Designing a nanobody against a Caulifigura coniformis nickel uptake protein

The target was a Caulifigura coniformis sequence annotated as a nickel uptake substrate-specific transmembrane region, possibly one domain of the full protein. The site was a face of beta strands bordered by loops and short helices. All structures and binding outcomes here were computed, and none came from an assay.

Target sequence: MGVNIPMQSAFRTRPGAAATLALAAFMIAGCSSEDPWKKNRPPVYTTTGIVEVDGRPIEGVTVLFQPVDADKGKPGTAVTDRNGAFTAQTFDPGDGLTEGTHRVSLSKTVMLDKQGNEVKEIREPGDAKETHMIAKKFGAFETSGIEVQIKSDGSNELETFKVTGR

Starting nanobody: QVQLVESGGGSVQAGGSLRLSCAASGSSIIPYSVGWYRQAPGKQRELVAAINLIGNTKYADFVKGRFTISRDNAKNTVYLQMNSLKPEDTAVYYCKALFTGYISGSGYYEYWGQGTQVTVSS

Numbering is sequential along each chain, with no antibody scheme applied. Substitutions were always in the binder, and each trial was built on, and compared with, the best design so far.

1. Let's talk about I to V at position 30 with G to P at position 101. The pair was predicted to hurt binding badly. Binder I30, in CDR1, had rested against target Q89 and D92, while G101, in CDR3, grazed target T62, L64 and S107. The variant had no reliable pose. Proline may have restricted a backbone that needed glycine's freedom, but neither substitution was tested alone.

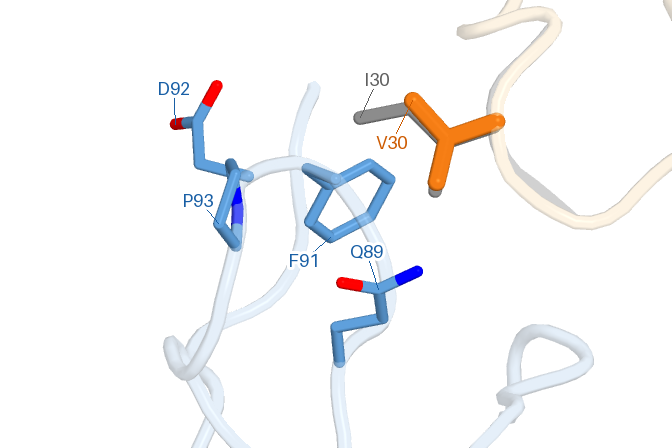
Overlay of I to V at position 30 near target Q89 and D92, with the old side chain gray, the new one orange and target residues blue. The close-ups each come from a single predicted structure, whose polar contacts are dashed; the discussion ignores those that don't recur across predictions.

2. G to A at position 101 with I to P at position 103 appeared to impair predicted binding severely. Binder I103, in CDR3, had lain against target T109 and E130, and the variant could not be placed with confidence. Alanine adds bulk and proline removes a backbone NH, so either could have disturbed the loop's fit.

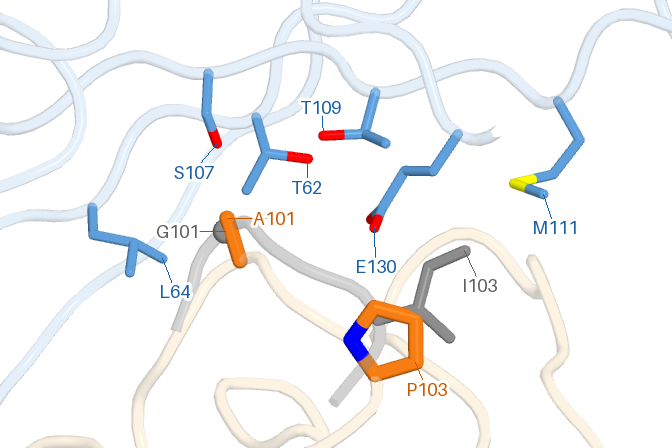
G to A at position 101 and I to P at position 103, with target L64, S107, T109 and E130.

3. The model said P to R at position 31 with Y to D at position 108 greatly weakened the interface. Binder P31, in CDR1, had brushed target P75, T77 and T90. Binder Y108, in CDR3, had packed against and hydrogen-bonded to target F141 and E142. No dependable pose emerged. Aspartate may have been repelled by E142, or arginine may have been too large.

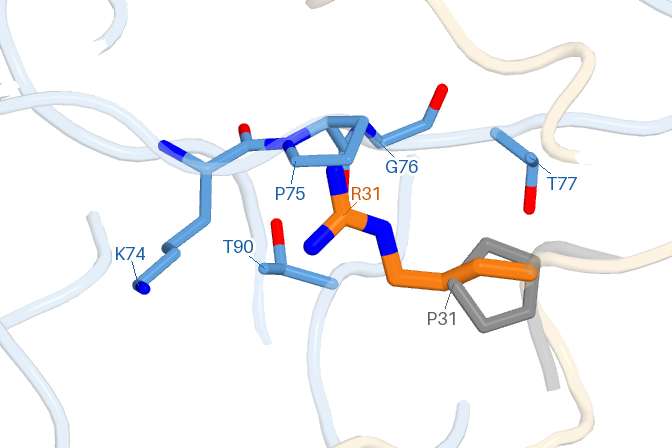
Overlay of P to R at position 31 near target P75, T77 and T90.

4. According to the prediction, the variant with I to Q at position 30 and Y to N at position 102 bound far worse. Binder Y102, in CDR3, had leaned on target S107 and H132, and no convincing pose remained. Asparagine cannot cover a histidine as an aromatic ring can, although the change at 30 clouded that explanation.

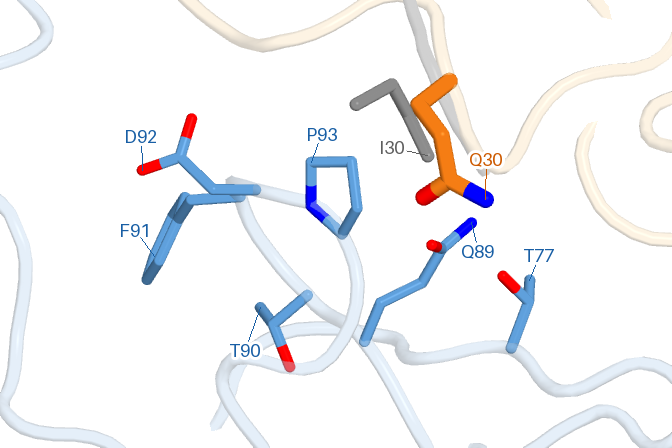
Overlay of I to Q at position 30 near target Q89, F91 and D92.

5. With S to I at position 28, N to T at position 56 and Y to F at position 108, the binder was predicted to bind much less tightly. It docked differently. CDR1 residue 28 left target W37 and only skimmed T62 and V79, while CDR2 residue 56 moved from near target T109 onto W37. Binder F108 met target K38 instead of F141 and E142. Losing the hydroxyl at 108 may have mattered, but the rearrangement obscured individual effects.

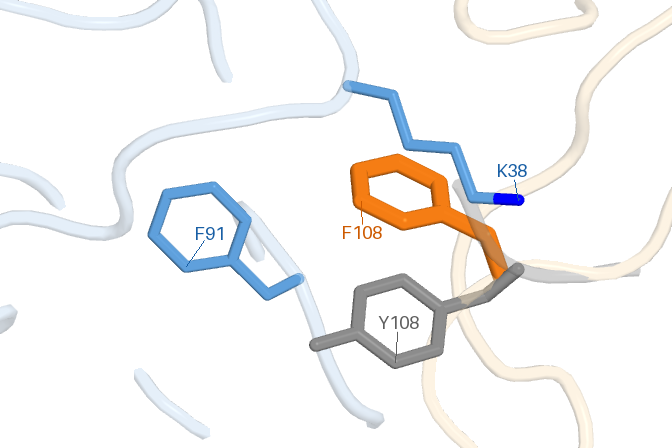
Overlay of Y to F at position 108 with target K38 and F91.

6. Given I to S at position 30, F to R at position 99 and I to G at position 103, the model expected sharply diminished binding. Binder F99, in CDR3, had sat among target L64, F65, P75, T77 and F141, a mostly nonpolar patch poorly suited to a charge. Glycine also removed the side chain at 103. The resulting pose was too uncertain to interpret.

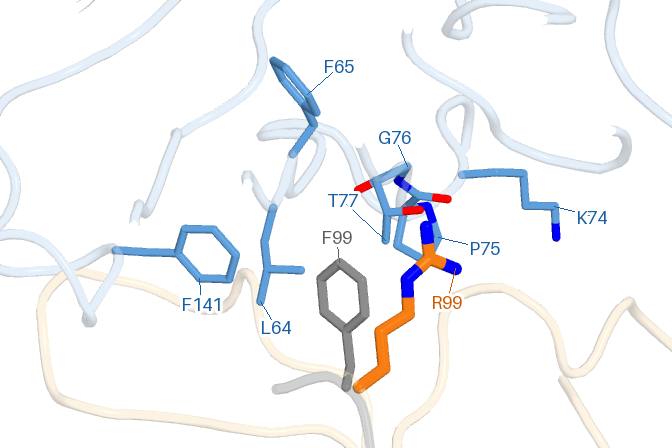
Overlay of F to R at position 99 near target L64, F65, P75 and F141.

7. Next came L to H at position 53, T to I at position 57 and F to R at position 99, which were predicted to hurt binding greatly. In a different pose, CDR2 residue 53 traded packing on target T62 and T77 for a hydrogen bond to the T90 backbone. Binder residue 57 drifted from target M111 toward P36 and W37, and R99 only grazed target V79. Losing the phenylalanine anchor was again a plausible cause.

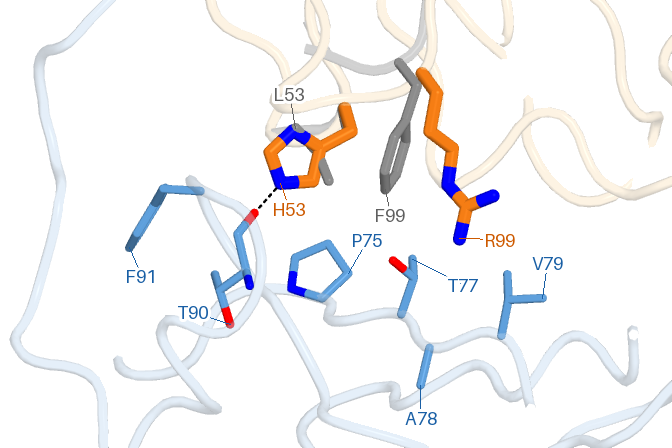
Overlay of F to R at position 99 and L to H at position 53, with target T77, V79 and T90.

8. G to Y at position 26 with Y to K at position 102 appeared to impair modelled binding heavily. The binder docked elsewhere, with CDR1 residue 26 against target I122 and P125 instead of near W37. Binder K102 made a backbone hydrogen bond to target K108, replacing tyrosine's packing on S107 and H132. As in trial 4, the ring may have been needed.

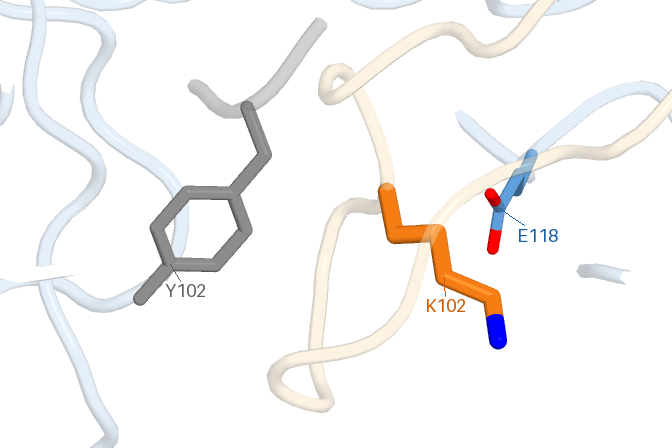
Overlay of Y to K at position 102 with target E118.

9. The model said S to T at position 33 with I to V at position 54 strengthened the interface. Binder residue 33 made no lasting target contact either way, and V54, in CDR2, still packed against target V79. Elsewhere, binder P31 settled onto target T77, I103 reached target M111, and S104 hydrogen-bonded to target E130, although binder K58 lost its salt bridge to E130. These small changes may have reseated the loops. Both were carried forward.

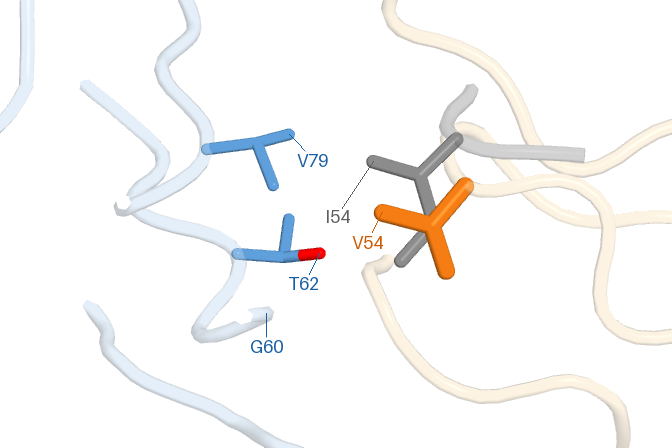
I to V at position 54 with target G60, T62 and V79.

10. According to the prediction, the variant with N to I at position 56, I to L at position 103 and Y to S at position 108 bound better. Binder I56 lightly touched target M111 as well as T109. Binder L103 added target T109 to its packing on M111 and E130 and kept a backbone hydrogen bond to E130. Binder S108 gave up tyrosine's packing and its bond to target F141 but still hydrogen-bonded to E142. The K58 salt bridge returned, and binder G101 gained a backbone hydrogen bond to target T109. CDR3 plausibly fitted the strands more closely, though no single substitution could be credited. All three were kept.

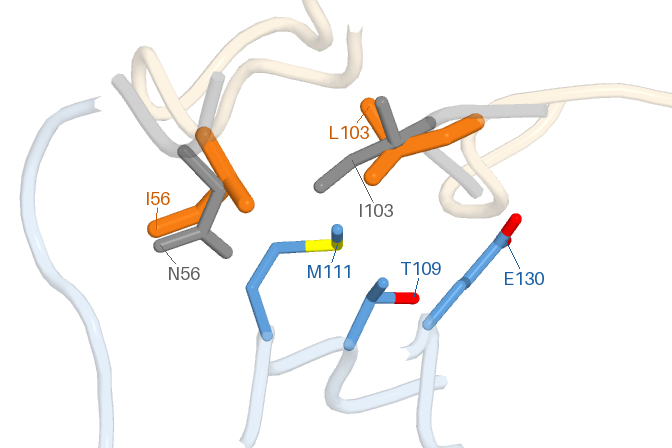
I to L at position 103 and N to I at position 56, with target T109, M111 and E130.

11. With S to T at position 28 and L to G at position 103, predicted binding was far weaker. Binder S28 had touched target W37, and L103 had spanned target T109, M111 and E130. The model found no trustworthy pose. Removing leucine's nonpolar bulk seemed the likelier cause, though threonine could have contributed.

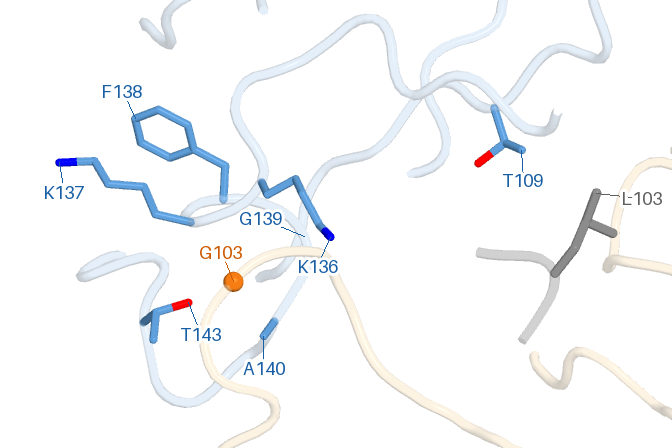
Overlay of L to G at position 103 with target T109, K136 and F138.

12. Given L to I at position 53 and L to G at position 98, the model expected essentially unaltered binding. Binder I53 kept target T62 but lost T77, and CDR3 residue 98 had no persistent target contact in either form. Binder K58 gained packing on target E130 while L103 lost target M111, perhaps an even trade. Neither substitution was kept.

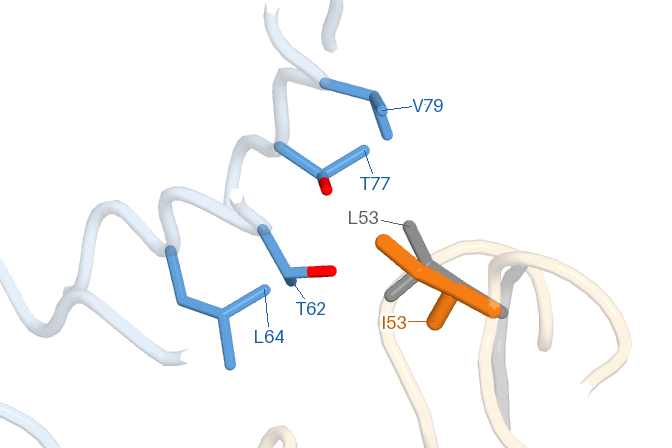
L to I at position 53 with target T62, L64, T77 and V79.

13. Then came S to L at position 28, K to Y at position 58 and Y to N at position 109, which were predicted to hurt binding severely. The pose shifted, and all three positions lost their target partners: W37 for 28, M111 and the E130 salt bridge for 58, and Q66 for 109. Binder Y59 also left target I122, and L103 left T109 and M111. Trial 9 had improved without that salt bridge, so the broader loss of packing probably mattered.

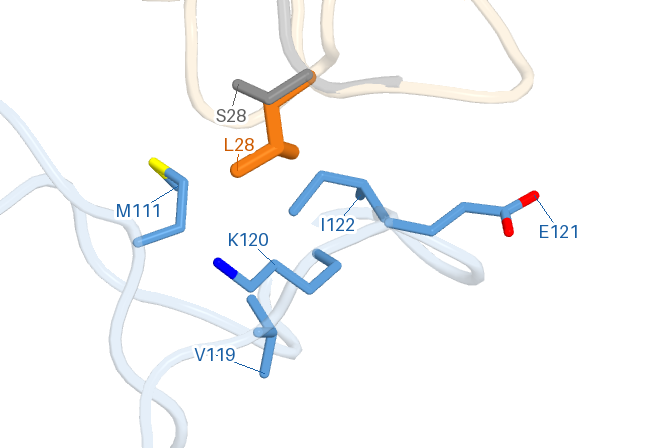
Overlay of S to L at position 28 with target M111, V119 and I122.

14. L to I at position 53 with S to Y at position 108 appeared to impair predicted binding. Binder I53 kept target T62 and T77, and Y108 regained its packing and hydrogen bonds with target F141 and E142. The contacts did not explain the decline. Since I53 had been tolerated in trial 12, tyrosine was the likelier cause.

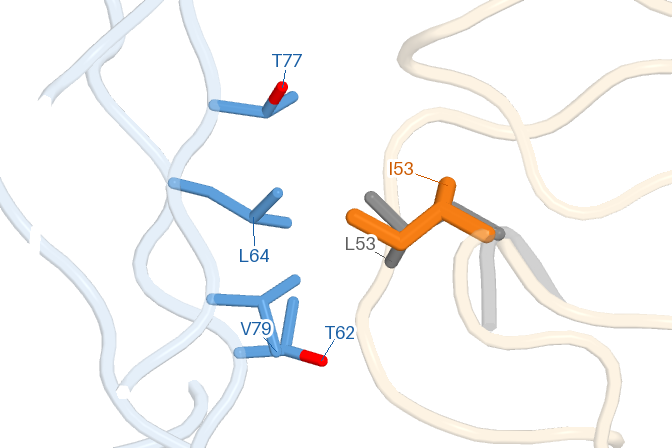
L to I at position 53 with target T62, L64, T77 and V79.

15. The model said N to Y at position 52, F to N at position 99 and L to N at position 103 drastically weakened the interface. Binder N52, in CDR2, had only brushed target T109, whereas F99 and L103 had packed broadly against the L64 and M111 patches. No credible pose remained. Small polar amides probably could not replace those two hydrophobic side chains, and tyrosine may have added crowding.

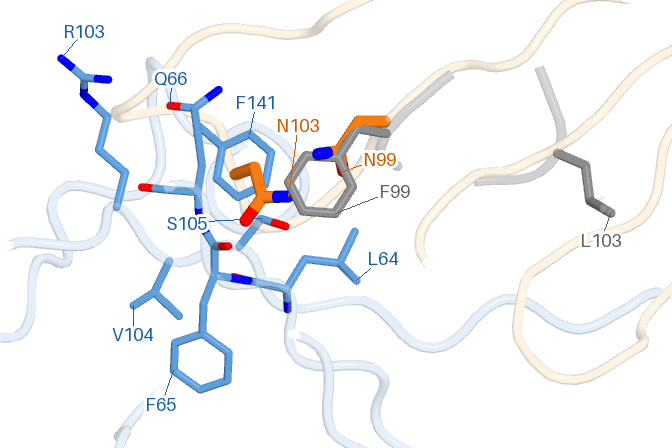
Overlay of L to N at position 103 and F to N at position 99, with target L64, F65, Q66 and F141.

16. According to the prediction, the variant with I to S at position 30 and L to I at position 53 bound about as well as the best design so far. Binder I30 by now only skimmed target T77 and Q89, and serine made no lasting contact. Binder I53 held target T62 and T77, while L103 lost target M111. This suggested that the partner substitutions explained more of trials 1, 4 and 6 than position 30 did, although the background had changed. Neither substitution was kept.

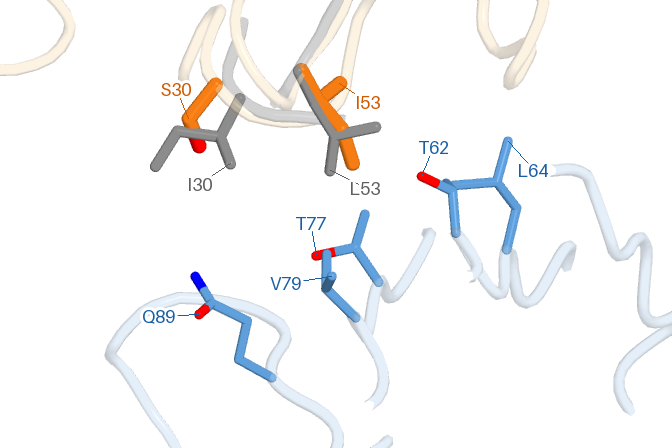
L to I at position 53 and I to S at position 30, with target T62, T77 and Q89.

The overall best came from trial 10 and carried T33, V54, I56, L103 and S108. It was predicted to bind far better than the start, with a confidently modelled interface.

Final nanobody: QVQLVESGGGSVQAGGSLRLSCAASGSSIIPYTVGWYRQAPGKQRELVAAINLVGITKYADFVKGRFTISRDNAKNTVYLQMNSLKPEDTAVYYCKALFTGYLSGSGSYEYWGQGTQVTVSS

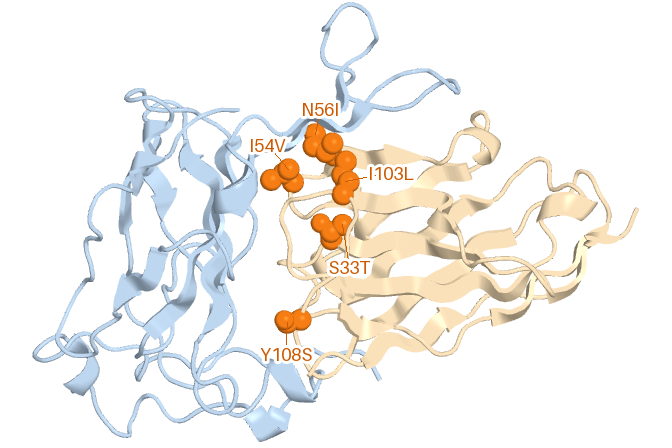
The final complex, with the target pale blue, the binder pale orange and side chains that differ from the start as orange spheres.

The predictions favored a binder anchored through CDR3. That meant phenylalanine at 99 against target L64, F65, Q66, P75 and F141, tyrosine at 102 against target S107 and H132, and an aliphatic side chain at 103 across target T109, M111 and E130. Glycine at 101 and a serine at 108 that hydrogen-bonded to target E142 completed the loop's fit. Support came from nonpolar side chains at binder 53 and 54 over target T62, T77 and V79, lysine at 58 by target E130, serine at 28 on target W37, and tyrosine at 109 on target Q66.

The predictions disfavored replacing 99 or 102 with charged or small polar residues, putting glycine, proline or asparagine at 103, and enlarging 28 or 101. Positions 30 and 98 looked tolerant in the final background, as did isoleucine at 53. Every trial combined substitutions, so these preferences remain inferences.